# Nanobody variants against a Bacillota thioredoxin family protein

The target was a thioredoxin family protein from Bacillota.

Target sequence: MKEITYFYLKGCPYCRKADVLIERLIGENPHFADIPITKIEESENPEIAESYDYYYVPCLWIGQEKLHEGAPTKEQMRKALERALEE

Starting nanobody, numbered sequentially along the chain: QVQLVESGGGSVQAGGSLRLSCAASGKILSDYDLGWFRQAPGKEREGVAALDTFVGTTYYADSVKGRFTVSLDNAKNTVYLQMNSLKPEDTALYYCAATDNIPHATLRESDYDYWGQGTQVTVSA

A model of the two together, with the target as the first chain:
Amino acid sequence: MKEITYFYLKGCPYCRKADVLIERLIGENPHFADIPITKIEESENPEIAESYDYYYVPCLWIGQEKLHEGAPTKEQMRKALERALEE
Amino acid sequence: QVQLVESGGGSVQAGGSLRLSCAASGKILSDYDLGWFRQAPGKEREGVAALDTFVGTTYYADSVKGRFTVSLDNAKNTVYLQMNSLKPEDTALYYCAATDNIPHATLRESDYDYWGQGTQVTVSA
């Protein structure tokens, strides 16, 4: 399985939404719990964040492949987690 | 799964007010996008009001703006629709709806996954 890089900002309501959706998806499919997710606070890590091509958080990546950017839906978060489980 | 139960419907004279309630069991409503919909006899179900619970933004159909207000009471896990200055045209079966699969709350019926059974509002001339 692949590691997800997850950029966020403290206090972002859509980042809270992504967190809620991911937790719900893990409850529905325990295999999602095995995915390593590295959360990076954008304002505390500007050099790292600037090396990725995005404008809006939450933003999810596998390497340089962008999985999601912006206000999330459950289906979008599921697809991101499923992408990380692909061999 | 969200289970939704509406209450507070009834009959009222034009110009009157009603407050509809929608309670959920087992799930916290502030974790979902919420909407109120209505269906008059022989008409398609239409969006009336929506609440993006994460951002706090509300949306209203033009026909109800300034008269209806949607709100959420987190302590009671209940969403409300306050309906003022009611008109005979507001007569309909009113539904509460919820979803976790849209980016922002909308007035589109097809965007919502969980529905109550509805509560009847009748406004007499």

All structures and binding outcomes here are predictions from modeled interfaces, not measurements.

## 1. D31F/Y32W

The CDR1 replacements D31F/Y32W were predicted to bind worse than the starting design. Binder D31 had formed a salt bridge with target R16 and packed against V20, whereas phenylalanine only rested on R16. W32 grazed target R24, where tyrosine had packed. Binder F54 also lost its packing on target R16, and binder D100 lost its packing and backbone hydrogen bond with target K74. Giving up a charge pair beside two arginines may have been costly, but the replacements could not be judged separately here.

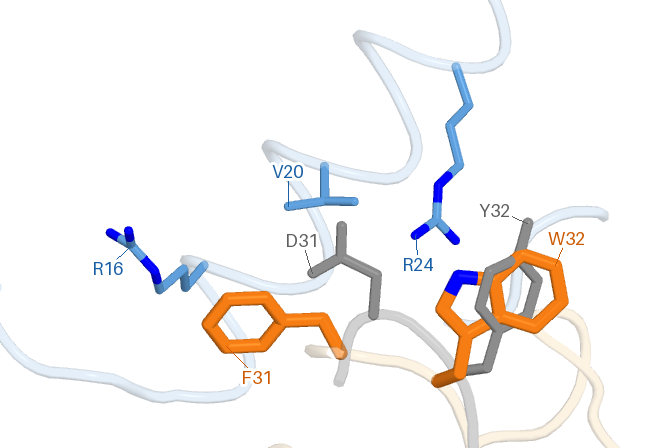
D31F/Y32W near target R16, V20 and R24, with old side chains gray, new ones orange and target residues blue. Each close-up shows one of several predicted models, with close polar atoms joined by dashes; a bond that most other predictions lack is treated as absent in the text.

## 2. D100Q

With D100Q in CDR3, the nanobody was predicted to bind worse. The aspartate had formed salt bridges with both R24 and K74 of the target. Glutamine kept the K74 packing and backbone hydrogen bond, hydrogen-bonded to R24 and packed on target L21. Elsewhere, binder Y32 came off R24 and binder N101 lost its bond to the K74 backbone. A neutral amide seemed a poor substitute for an acid between two positive charges.

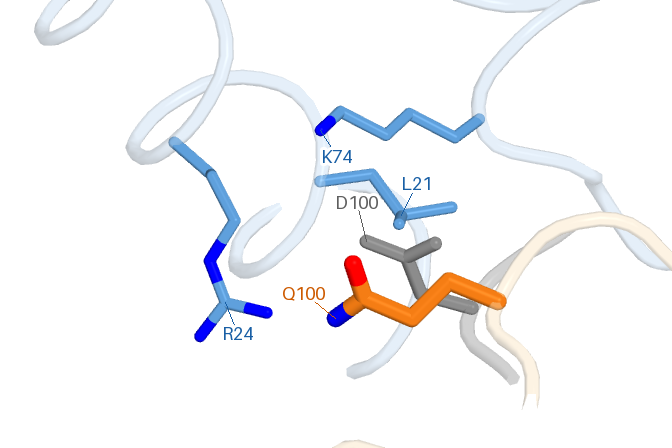
D100Q with target L21, R24 and K74.

## 3. D33Y/F54L

D33Y/F54L was predicted to bind far worse, and it could not be placed reliably on the target. In the working design, still the starting sequence, CDR1's D33 paired with target K17 while CDR2's F54 lay against target R16 and K17. The variant removed both the charge and the aromatic ring around that lysine, and either loss could have mattered.

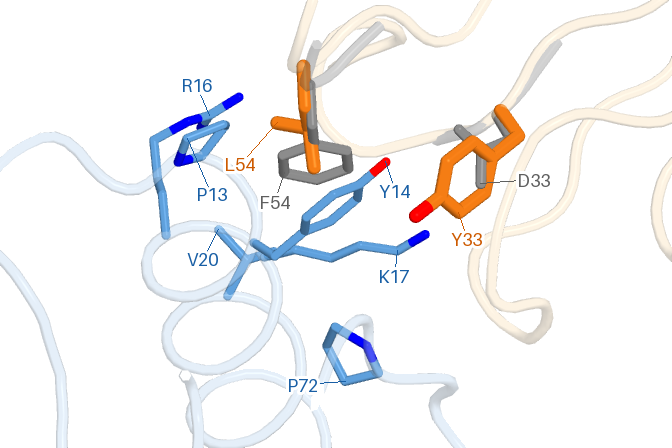
D33Y/F54L laid onto the earlier design's pose, with target P13, Y14, R16, K17, V20 and P72.

## 4. F54S/D100S

The double serine variant F54S/D100S was also predicted to bind far worse. Its binding geometry was uncertain, leaving only the old contacts to reason from. Serine offers neither the broad surface that binder F54 laid on target R16 and K17 nor the charge that binder D100 presented to target R24 and K74.

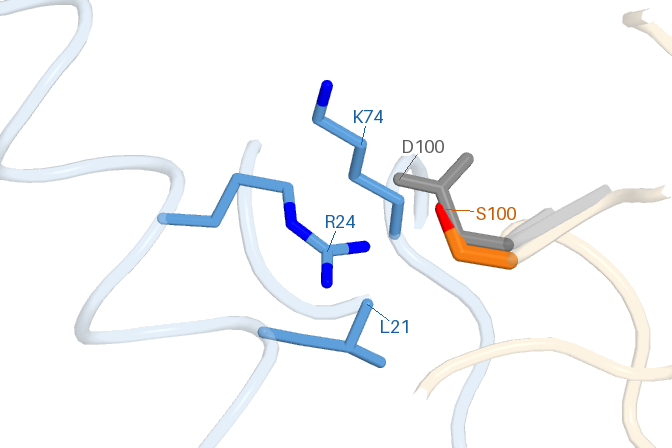
D100S from the variant laid onto the earlier design's pose, with target L21, R24 and K74.

## 5. P103E

For P103E in CDR3, predicted binding was about the same, and the working design kept its proline. Glutamate preserved the hydrogen bond from the binder backbone to target K17 but gave up proline's packing on target A71 and T73. Binder D100 and H104 also stopped packing on target K74 and Y14, respectively. An extra negative charge near this basic surface may have offset those losses, although no new salt bridge appeared.

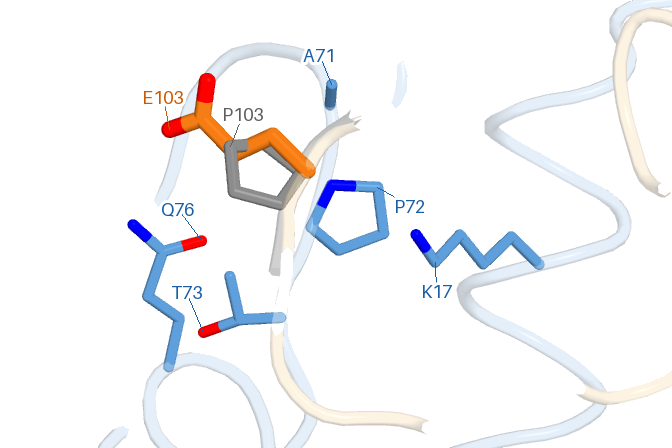
P103E with target K17, A71, P72, T73 and Q76.

## 6. D52E/D100P

Combining D52E with D100P gave a variant predicted to bind far worse, with no dependable pose. Binder D52, in CDR2, had only brushed target Y14. Binder D100 had more to lose, since proline cannot form its salt bridges to target R24 and K74 and also restricts the backbone, which had hydrogen-bonded to K74. That made D100P the likelier cause, though D52E may have contributed.

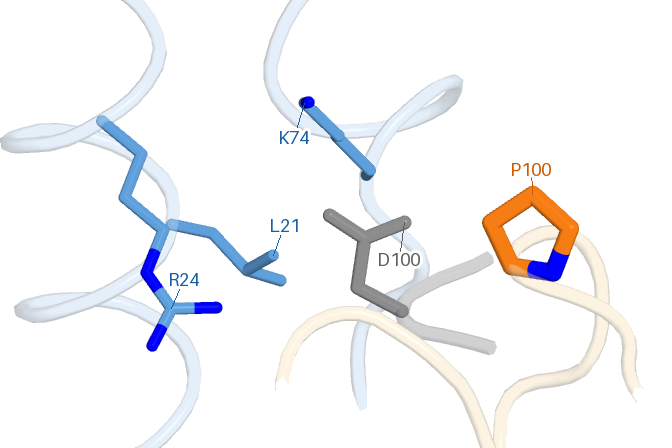
D100P with target L21, R24 and K74.

## 7. Y32W

Y32W alone was predicted to bind better and became the working design. Tryptophan packed on target R24 as tyrosine had, and the backbone of binder D31 gained a hydrogen bond to the same arginine. The larger ring may have supported the arginine's long side chain in a more useful position. The result also pointed to D31F as the liability in variant 1.

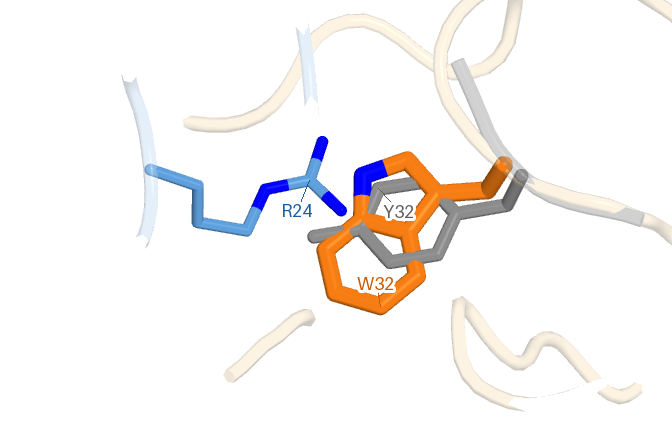
Y32W with target R24.

## 8. D31S/I102L

Added to the W32 design, D31S/I102L was predicted to bind far worse. No trustworthy complex emerged. Binder D31 had contacted target R16, V20 and R24, and serine could not reproduce its salt bridge to R16. In CDR3, I102 had bonded to target K17 through its backbone, which leucine might disturb by moving the side-chain branch outward. Their separate effects remained unresolved.

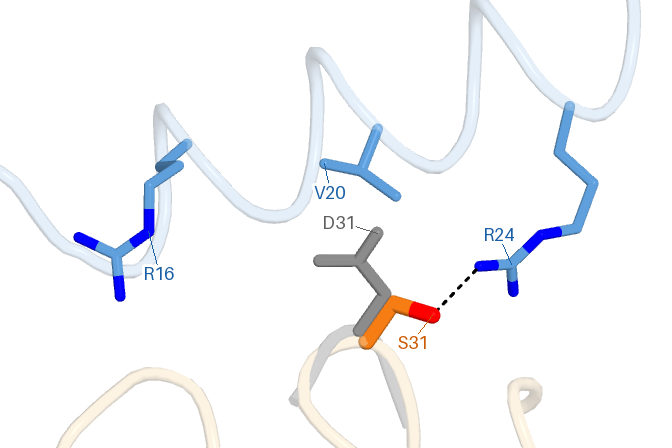
D31S with target R16, V20 and R24.

## 9. P103I

The single replacement P103I was predicted to bind far worse, and the model could not settle on a pose. In the working design, proline packed on target T73 and its backbone bonded to target K17. Since glutamate had been tolerated here in the starting design, losing the proline ring was unlikely to be the whole explanation. Isoleucine's bulk close to the backbone may have been the problem.

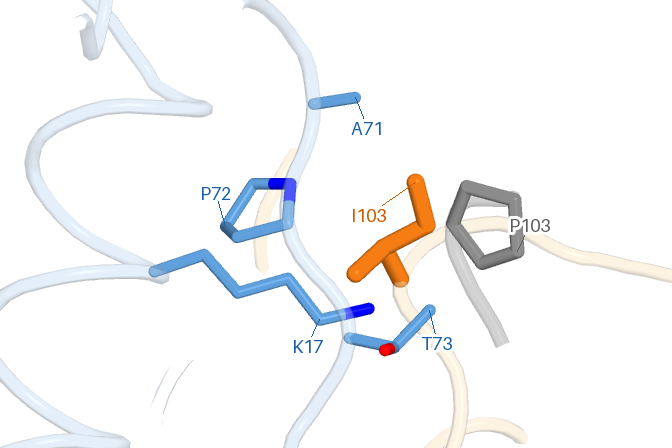
P103I with target K17, A71, P72 and T73.

## 10. I102F

Replacing I102 with phenylalanine gave a nanobody predicted to bind far worse. The residue's backbone hydrogen bond to target K17 survived, but its neighbors suffered. Binder D100 lost its backbone bond to target K74, and binder N101 lost its bonds to the backbone of target K74 and E75. The ring probably shifted CDR3 away from the start of that target helix.

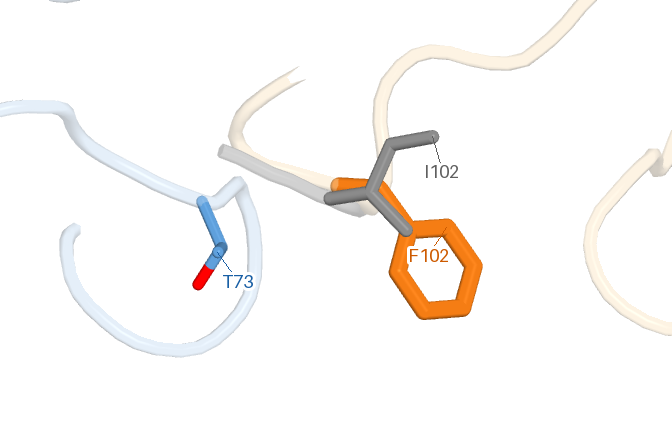
I102F beside target T73.

## 11. D33N

D33N was predicted to bind far worse than the working design. The binder's salt bridge to target K17 dwindled to a marginal contact, with no other losses seen. Asparagine is nearly the same size and shape as aspartate, so this was a fairly clean indication that the negative charge mattered.

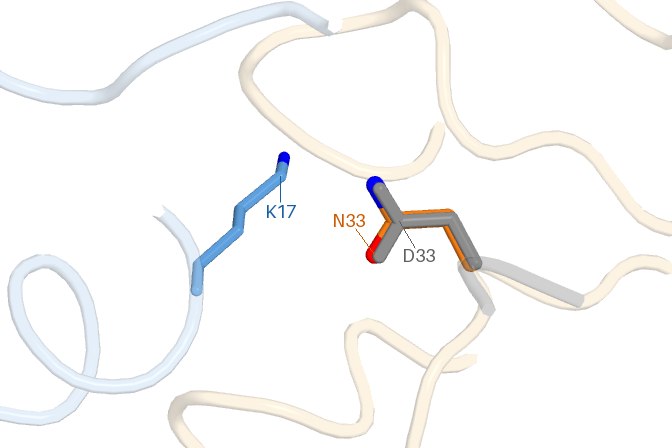
D33N with target K17.

## 12. W32E/H104I

The variant carrying W32E/H104I was predicted to bind far worse. Binder E32 formed a salt bridge with target R24 in place of tryptophan's packing. In CDR3, isoleucine still packed on target Y14 but could not make histidine's hydrogen bond to it. Binder S30 also lost a backbone bond to target R16. The new charge pair apparently did not make up for these losses, though neither replacement could be singled out.

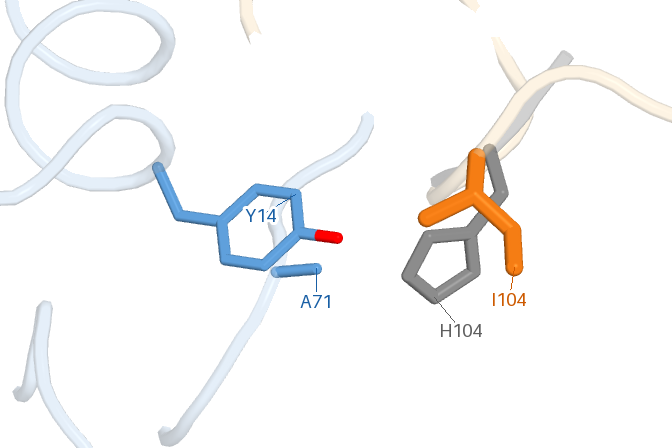
H104I with target Y14 and A71.

## 13. F54Q

On its own, F54Q was predicted to bind far worse and left the nanobody without a well-defined pose. Phenylalanine had covered target P13, R16 and K17. Arginine and lysine have long hydrocarbon stems beneath their charges, and a flat ring probably suited these and the proline better than a flexible, polar glutamine did.

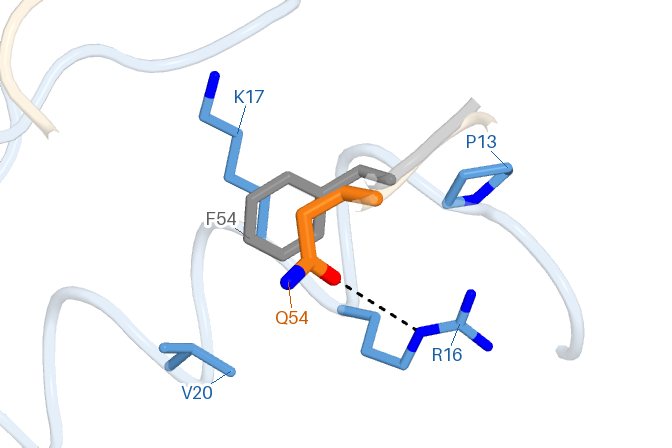
F54Q with target P13, R16, K17 and V20.

## 14. D52L/F54E

Two CDR2 replacements, D52L/F54E, were predicted to bind far worse. The modeled placement was too uncertain to read new contacts. Binder D52 had scarcely reached target Y14, while F54 had packed on target P13, R16 and K17. Glutamate might seem a natural partner for those basic residues, but the outcome was consistent with a need for the ring. An effect of D52L could not be excluded.

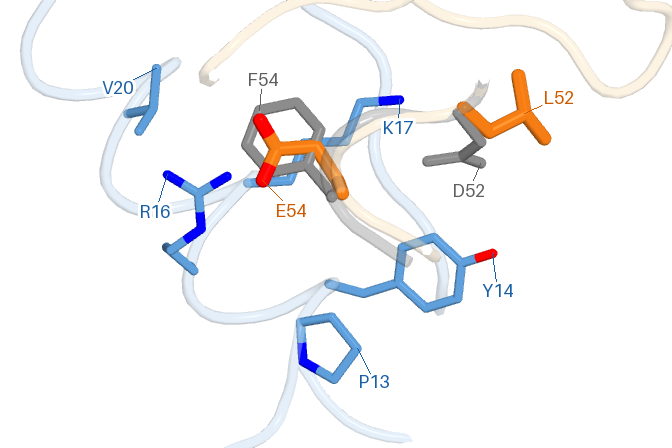
D52L/F54E laid onto the earlier design's pose, with target P13, Y14, R16, K17 and V20.

## 15. D31E/I102V

D31E/I102V was predicted to bind better, and both replacements joined W32 in the working design. The longer acid at binder position 31 switched its salt bridge from target R16 to R24, keeping the V20 packing and the backbone bond to R24. Valine retained the backbone bond to target K17. Binder N101 gained a hydrogen bond to target T73, while binder S30 lost its backbone bond to target R16. The gain could have come from the new charge pairing, from a smaller side chain letting CDR3 settle, or from both.

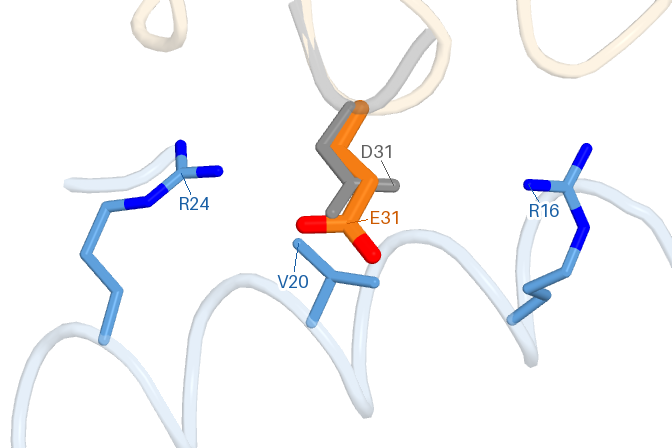
D31E with target R16, V20 and R24.

## 16. E31D/V102L

Against that working design, E31D/V102L was predicted to bind far worse. Binder D31 returned its salt bridge from target R24 to R16. Leucine kept the backbone bond to target K17, but binder P103 lost its packing on target A71. Aspartate had served adequately in variant 7, which cast suspicion on leucine. Position 102 seemed to prefer the β-branched shape of valine or isoleucine, which leucine and phenylalanine both lack.

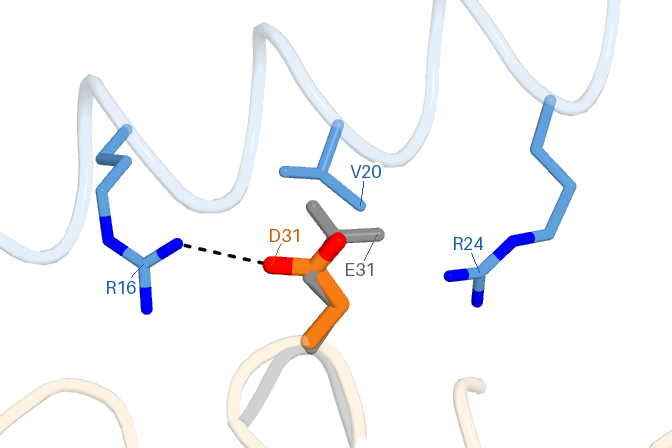
E31D with target R16, V20 and R24.

## 17. N101W/P103N

In CDR3, N101W/P103N was predicted to bind far worse, and no convincing pose was found. Binder N101 had hydrogen-bonded to target T73 and the backbone of K74 and E75, a network that bulky tryptophan would be unlikely to reproduce. P103N also removed the ring that had packed on target A71 and T73. Either could have unsettled the loop.

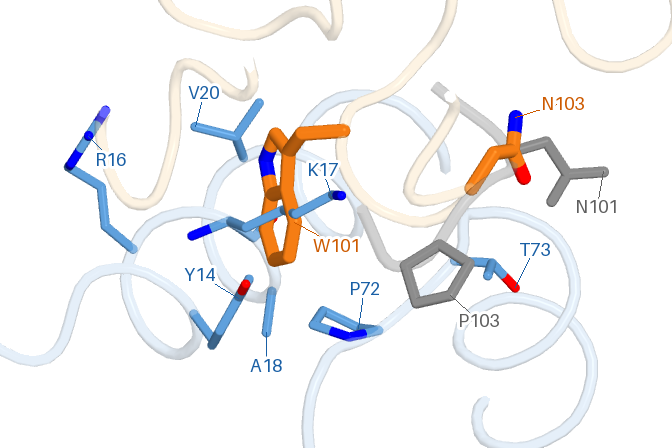
N101W/P103N laid onto the earlier design's pose, with target Y14, R16, K17, A18, V20, P72 and T73.

## What the predictions favored

The best design was variant 15, carrying D31E/Y32W/I102V. It was predicted to bind far better than the starting nanobody, with a confidently modeled interface.

Its sequence: QVQLVESGGGSVQAGGSLRLSCAASGKILSEWDLGWFRQAPGKEREGVAALDTFVGTTYYADSVKGRFTVSLDNAKNTVYLQMNSLKPEDTALYYCAATDNVPHATLRESDYDYWGQGTQVTVSA

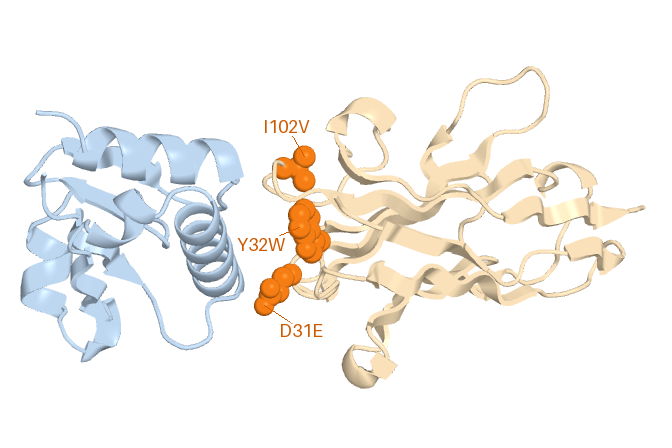
The final complex, with the target pale blue, the binder pale orange and side chains that differ from the start shown as orange spheres.

The predictions favored acids at specific places on this basic surface. Binder D33 paired with target K17, D100 with target R24 and K74, and E31 with target R24. Even conservative amide replacements at 33 and 100 weakened predicted binding.

They also favored aromatic rings against the target's long side chains, with binder W32 on target R24 and binder F54 across target P13, R16, K17 and V20. Every variant that replaced F54 fared far worse. Binder V55, never varied, packed on target P13 and Y14, while binder H104 both packed on and hydrogen-bonded to Y14.

In CDR3, the preferred arrangement had a small polar N101 bonding to target T73, K74 and E75, followed by a compact β-branched residue at 102, with the backbone of 102 and 103 bonding to target K17. Position 103 accepted proline or, in the starting design, glutamate. The changes to avoid, on these predictions, were neutralizing the key acids, giving up the ring at 54, and placing leucine or phenylalanine at 102 or isoleucine at 103.